# Side-chain preferences at a binding site on an OTU domain

A phenylalanine projecting from a helix marks the site considered here, with glutamates and other aromatic residues around it. The target is an OTU domain-containing protein from Apocrita, and its partner is a 78-residue minibinder. All structures and changes in binding are computational predictions, not measurements.

Target sequence: MISTARLRCAEGTFRVHNIYGDGNCMFRAISYILWRNEDEHRYLRSMVVQHVKENWHEYGPFVIAEWNISDRQTYDNYMNMVGTFASELECTVATRMYDMNLSIYREINDRHELKRVFHNHVSSQFATARLLFTGNSDSGHYDVLIPD

Starting binder: MAEELIKIVFELAKKIVDNSKNSNHVLIVNLLLFKVARAIEDSDDDDDDKVEKVIKKAIEVLKLILDRQDSDIDKSKQ

Co-folded model of the target and the binder:
């Protein structure tokens, strides 16, 4: 679905590219940013999960906090299931693996204004993946923000 | 009560960031702070127990990270 609304923030003006609403939406959003289609979401999921497992010493603490999962095999089994909702960790790992900065935004009360609520800076030379988060922590959705 | 727990989160986060030479520790702290902030912003009056659980879990994890900074040369866990 194509949004006609323009959303404004300090970083510029953006339009929303809607992502299919299922539990894969974060990986679909990143697939769209990387390859202009949502189709590679399973591949991305598997690559991200493998990277987290290989670097468990560093990422495990967040996995414990987010999912109450304390071992890498249980994480693998959980996060590799198609439709499992991803957290900001998986999003951050995905964008870092593909040399992107990450910005996550929320809309301010339907005012066509964006608030940046998370930013991971890797390099000024990298493009920035820009995601719009809607909903609650339990029932959220990610769409892609495209420069207008 | 949640206010006191939030102060502990920020104190632990600041200590980890101030002592950190490891960018991944800083990343994980930033992700935990974001998770706490989202839980607070998304809560209704009836969700105090959920928010408190999120904050307490974040504190537990921040303490774990801080302990690892004392032994940050241990990178062999795979």
């Amino acid at each position: 679905m194509i949004s006609t609304a323009r959303l404004r923030c300090a970083e510029g003006t953006f339009r929303v590219h809607n992502i299919y609403g299922d539990g894969n939406c974060m990986f679909r959003a990143i697939s769209y940013i990387l390859w202009r289609n949502e189709d590679e979401h399973r591949y991305l999921r598997s690559m991200v999960v493998q990277h987290v497992k290989e670097n468990w010493h560093e990422y495990g603490p967040f996995v414990i906090a987010e999912w109450n999962i304390s071992d890498r095999q249980t994480y693998d089994n959980y996060m590799n299931m198609v439709g499992t909702f991803a957290s900001e960790l998986e999003c951050t790992v995905a964008t870092r693996m593909y040399d992107m900065n990450l910005s996550i935004y929320r809309e301010i009360n339907d005012r066509h204004e964006l608030k940046r609520v998370f930013h991971n800076h890797v390099s000024s030379q990298f493009a920035t993946a820009r995601l719009l988060f809607t909903g609650n922590s339990d029932s959220g959705h990610y769409d892609v923000l495209i420069p207008d | 009560m949640a206010e006191e727990l939030i102060k502990i989160v920020f104190e632990l986060a600041k200590k980890i960031v101030d002592n950190s030479k490891n960018s991944n520790h800083v990343l994980i702290v930033n992700l935990l702070l974001f998770k706490v902030a989202r839980a607070i912003e998304d809560s209704d009056d009836d969700d105090d127990d959920k928010v408190e659980k999120v904050i307490k879990k974040a504190i537990e994890v921040l303490k774990l990270i801080l302990d690892r900074q004392d032994s940050d040369i241990d990178k062999s866990k795979q």

The binder's second helix lies across the target's Phe62, Leu89 and Phe118, while its third passes over the target's Pro61. Every change below is made in the binder, and each variant is compared with the baseline, the best design up to that point.

## 1. Positions 32 and 34

As a result of Leu32→Asp and Phe34→Met, predicted affinity is lost. In the baseline, Leu32 touches the target's Phe62, and Phe34 rests against its Glu88, Val117 and Phe118. The variant cannot be placed reliably on the target. Putting a charge beside an aromatic ring is plausibly costly, as is removing a ring, but the effects cannot be separated.

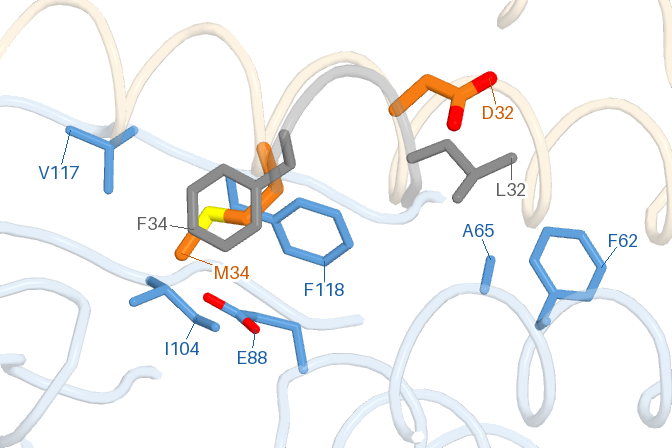
Leu32→Asp and Phe34→Met near the target's Phe62, Glu88, Val117 and Phe118, with old side chains gray, new ones orange and target residues blue. Each close-up shows one of several predicted models, with close polar atoms joined by dashes; only those that persist from model to model count as bonds in the text.

## 2. Position 22

Relative to the baseline, Asn22→Ser gives an equivalent predicted binder. Neither side chain makes lasting contact with the target from this loop, so the baseline stays.

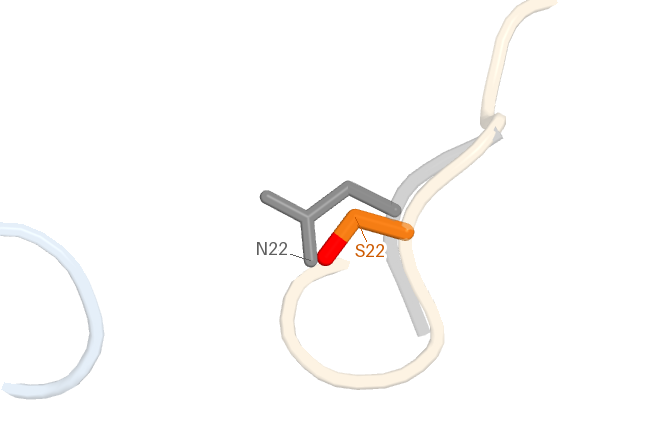
Asn22→Ser, with no target residue near enough to draw.

## 3. Position 35

The outcome of Lys35→Val is a loss of predicted binding. Lys35, on the second helix, forms a salt bridge with the target's Glu66, and with valine no dependable bound arrangement emerges. A short, uncharged side chain cannot replace that pairing, and valine's branching also suits helices poorly.

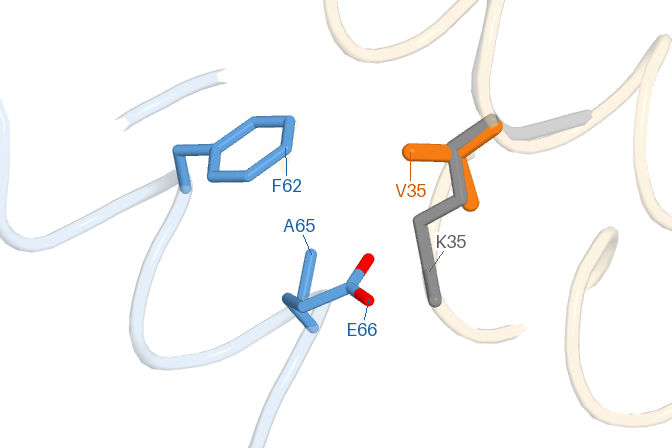
Lys35→Val beside the target's Phe62, Ala65 and Glu66.

## 4. Positions 30, 37 and 61

With Asn30→Gln, Ala37→Tyr and Val61→Ala, predicted affinity is gained. Asn30 only grazes the target's Phe118, whereas the longer glutamine lies against it and hydrogen-bonds to the backbone of His119. Tyr37 reaches the target's Lys115 with a hydrogen bond, where alanine made no contact. On the third helix, Ala61 keeps the target's Pro61 but gives up Ala65, which the binder's Lys35 now touches. Longer reach from the second helix may explain the gain, though no change is isolated. All three enter the baseline.

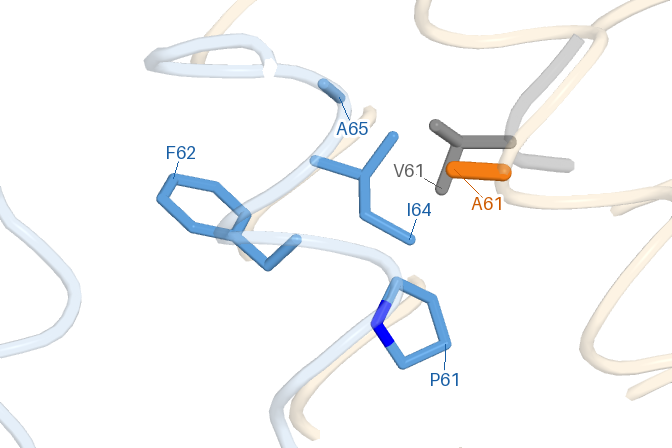
Val61→Ala facing the target's Pro61, Phe62, Ile64 and Ala65.

## 5. Position 25

His25→Tyr makes the design a better predicted binder than the baseline. Near the start of the second helix, histidine hydrogen-bonds to the target's Glu58. Tyrosine instead leans on Glu58 and bonds to His57. The binder's Ser23 and Asn24 also gain hydrogen bonds, to the target's Arg96 and Tyr59 respectively, suggesting that this end of the helix sits more snugly. Tyr25 is carried forward.

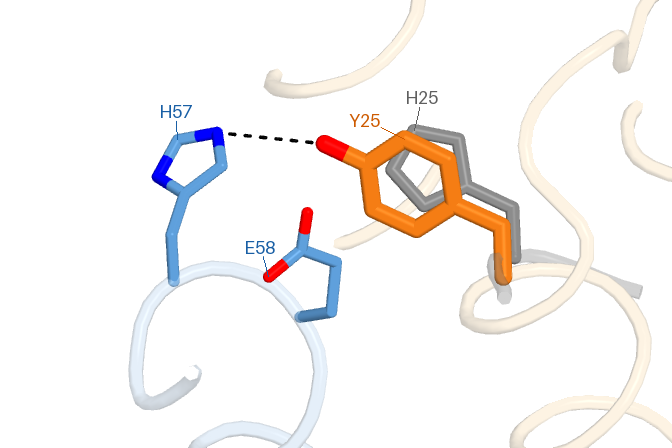
His25→Tyr beside the target's His57 and Glu58.

## 6. Positions 22, 50 and 72

The outcome of Asn22→Ser, Lys50→Asn and Asp72→Met is weaker modelled binding. In this baseline, Asn22 hydrogen-bonds to the target's Glu58, Lys50 brushes its Asp138, and Asp72 bonds to its His57. None of the replacements holds a contact. Because Asn22 now has a partner, its earlier tolerance of serine need not apply, and any of these changes could contribute.

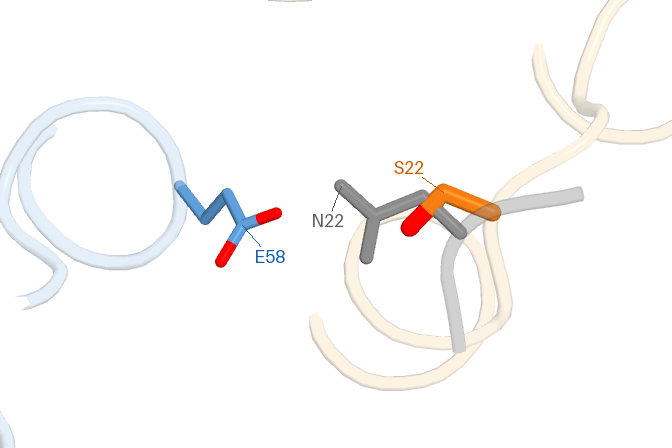
Asn22→Ser near the target's Glu58.

## 7. Positions 44 and 68

As a result of Asp44→Ser and Arg68→Asn, predicted affinity is neither gained nor lost. Loop position 44 stays clear of the target. On the third helix, Asn68 preserves arginine's contact and backbone hydrogen bond with the target's His57, losing only Pro61. The baseline stays.

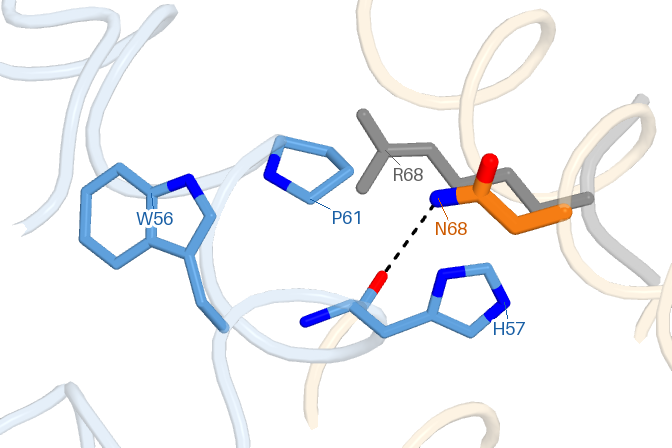
Arg68→Asn beside the target's Trp56, His57 and Pro61.

## 8. Positions 24 and 27

Against the baseline, Asn24→Leu with Leu27→Phe gives a poorer predicted binder. Leu24 still touches the target's Glu58 but loses both the contact and the hydrogen bond with Tyr59. Phe27 keeps the target's Thr92 and Arg96 and adds Tyr59, yet polar links elsewhere vanish, including that from the binder's Ser23 to Arg96. Extra hydrophobic surface apparently fails to make up for them.

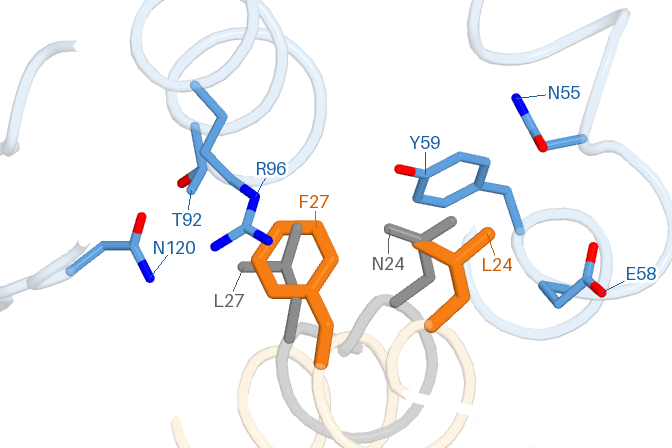
Asn24→Leu and Leu27→Phe among the target's Glu58, Tyr59, Thr92 and Arg96.

## 9. Position 68

The outcome of Arg68→Asn alone is no real change in predicted binding. The hydrogen bond to the target's His57 backbone again survives, so arginine's length and charge appear dispensable. The baseline keeps Arg68.

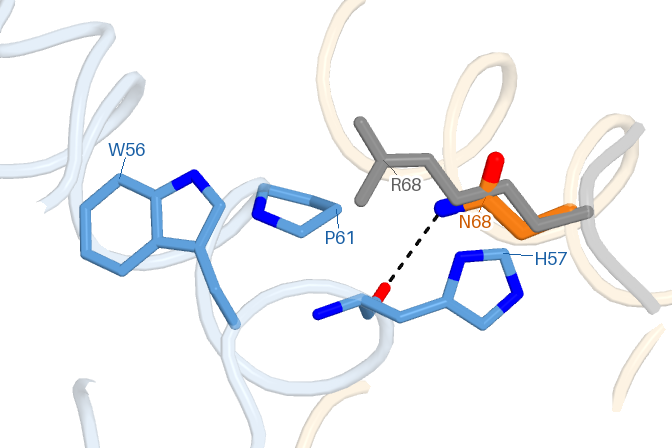
Arg68→Asn with the target's Trp56, His57 and Pro61.

## 10. Positions 24 and 32

With Asn24→Arg and Leu32→Val, much predicted affinity is lost. Arg24 forms a salt bridge with the target's Glu58 but leaves Tyr59, and the shorter Val32 scarcely reaches the target's Phe62. The binder's Asn22, Ser23 and Tyr25 all lose hydrogen bonds. Thinner packing, a disturbed polar network or both could be responsible.

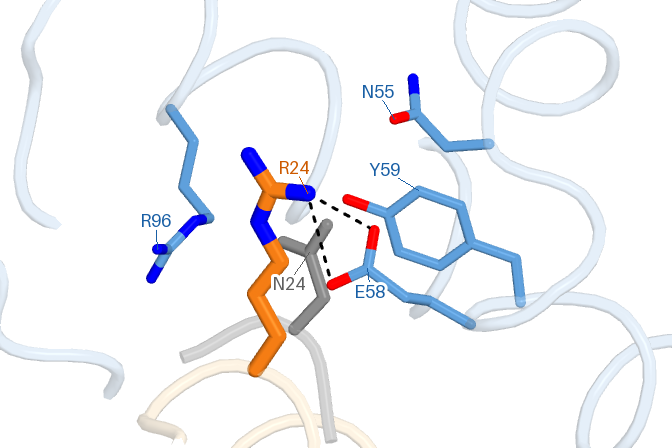
Asn24→Arg near the target's Asn55, Glu58, Tyr59 and Arg96.

## 11. Positions 23, 33 and 68

Relative to the baseline, Ser23→Pro, Leu33→Phe and Arg68→Asn yield a comparable predicted binder. Proline cannot keep serine's hydrogen bond to the target's Arg96, position 33 remains outside the interface, and Asn68 still holds the target's His57. The serine bond thus seems inessential by itself. None of the changes is kept.

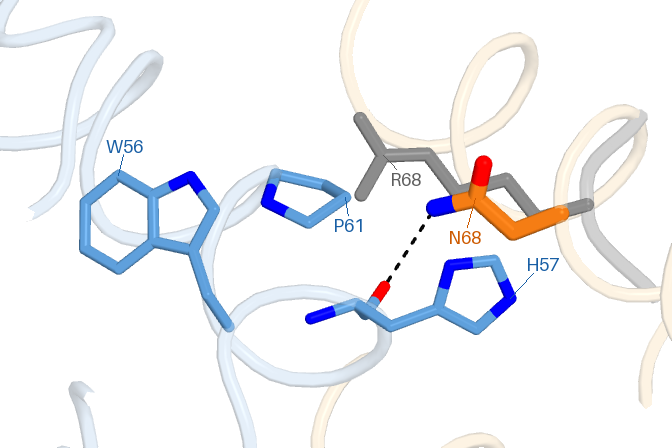
Arg68→Asn next to the target's Trp56, His57 and Pro61.

## 12. Positions 27, 31 and 37

The outcome of Leu27→Asn, Leu31→Ile and Tyr37→Asn is a large loss of computed binding. Polar Asn27 largely withdraws from the target's Thr92 and Arg96, and Asn37 gives up its Lys115 and Val117. Ile31 retains leucine's partners on the target, Phe62, Glu88, Leu89 and Phe118, but the binder's neighbouring Gln30 loses Phe118 and His119. Lost packing along the second helix is a likely cause, though it cannot be assigned to one change.

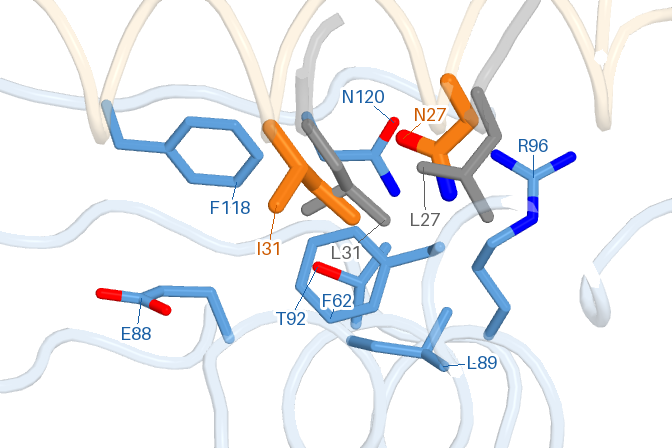
Leu27→Asn and Leu31→Ile facing the target's Phe62, Leu89, Thr92, Arg96 and Phe118.

## 13. Positions 1 and 65

As a result of Met1→Asn and Ile65→Val, predicted affinity rises. The terminal residue makes no lasting contact in either form, and Val65 touches the target's Pro61 as isoleucine does. The binder's Arg68 gains a hydrogen bond to the target's Trp56 backbone. A smaller residue may let the third helix settle closer, but the contacts offer only a partial explanation. Both changes join the baseline.

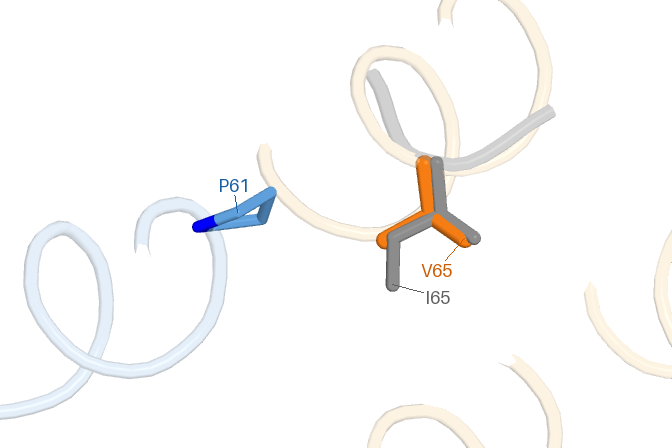
Ile65→Val against the target's Pro61.

## 14. Position 24

Asn24→Trp makes the design a far poorer predicted binder than the baseline. Tryptophan still touches the target's Glu58 and Tyr59 but forms no hydrogen bond to Tyr59. The binder's Asn22 and Tyr25 lose hold of Glu58, and its Ser23 of Arg96. The broad, rigid ring probably disrupts this polar cluster.

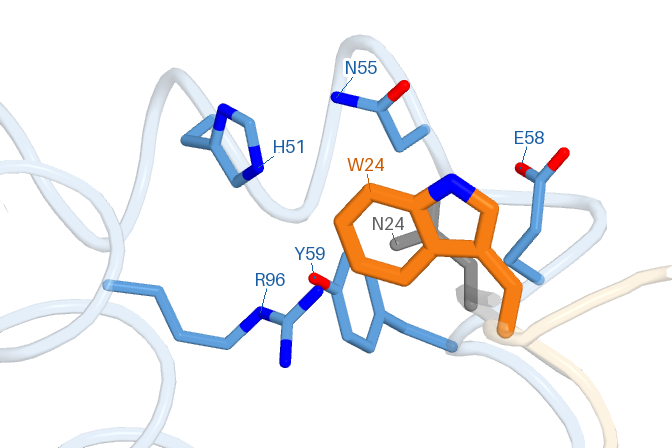
Asn24→Trp among the target's Asn55, Glu58, Tyr59 and Arg96.

## 15. Position 24

The outcome of Asn24→Arg alone is essentially unchanged predicted binding, and the baseline stays. Arginine keeps contact with the target's Glu58 and Tyr59 while hydrogen-bonding to Asn55 instead of Tyr59. A long side chain can apparently fit if it is flexible and polar. This points to Leu32→Val, or the combination, as the problem in variant 10, although the baselines differ slightly.

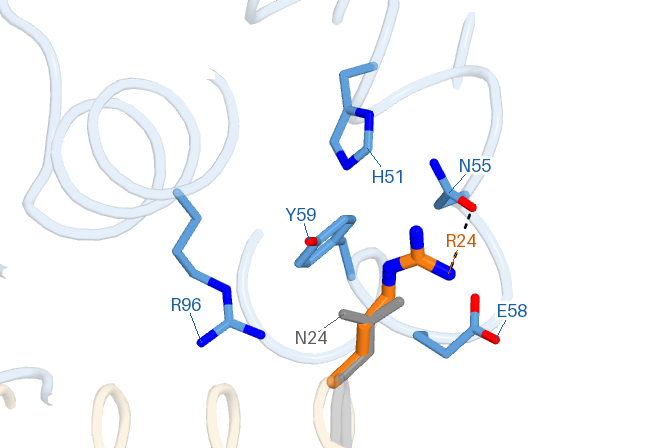
Asn24→Arg among the target's Asn55, Glu58, Tyr59 and Arg96.

## 16. Positions 31 and 34

With Leu31→Trp and Phe34→Ile, predicted affinity falls sharply. Leu31 sits among the target's Phe62, Glu88, Leu89 and Phe118, with the binder's Phe34 covering Val117 and Phe118 alongside. The variant has no reliable modelled placement. Tryptophan may overfill the hollow while isoleucine leaves the adjacent surface bare, but neither is tested alone.

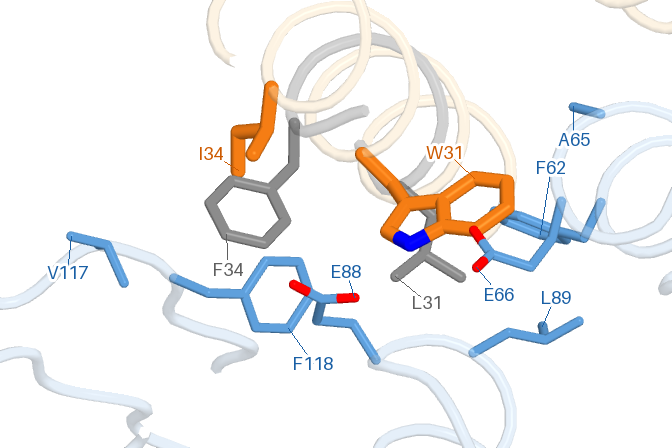
Leu31→Trp and Phe34→Ile facing the target's Phe62, Glu88, Leu89, Val117 and Phe118.

## What the target asks of a binder

The best design is variant 13, which carries Met1→Asn, His25→Tyr, Asn30→Gln, Ala37→Tyr, Val61→Ala and Ile65→Val. It is predicted to bind far better than the starting design, with a confidently modelled interface.

Final binder: NAEELIKIVFELAKKIVDNSKNSNYVLIVQLLLFKVYRAIEDSDDDDDDKVEKVIKKAIEALKLVLDRQDSDIDKSKQ

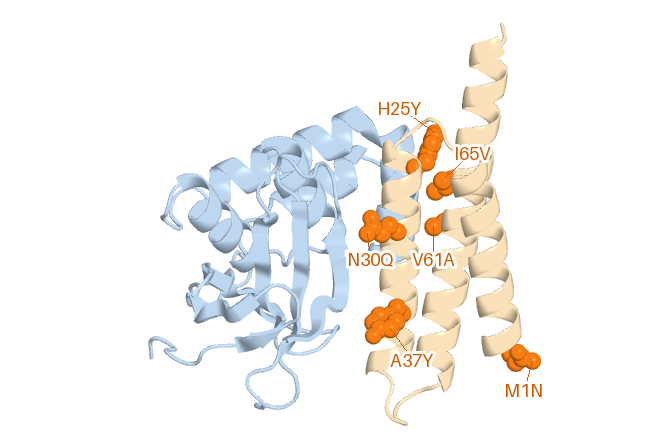
The final complex, with the target pale blue, the binder pale orange and side chains that differ from the start as orange spheres.

The predictions favor a hydrophobic core on the binder's second helix: Leu27, Ile28, Leu31, Leu32 and Phe34, covering the target's Tyr59, Phe62, Leu89, Thr92 and Phe118. Around it they favor side chains that reach polar partners, with Lys35 and Arg38 meeting the target's Glu66 and Glu88, and Gln30 and Tyr37 meeting its His119 backbone and Lys115. Near the target's His57, Glu58 and Tyr59, they favor tyrosine at binder position 25 and a hydrogen-bonding asparagine or arginine at 24. On the third helix, small nonpolar residues at 61 and 65 suit the target's Pro61, and either arginine or asparagine serves at 68.

The clearest changes to avoid are tryptophan at binder position 24 and valine at 35. Charging, shrinking or enlarging the core residues also accompanies weaker predicted binding, although that evidence comes entirely from combined changes.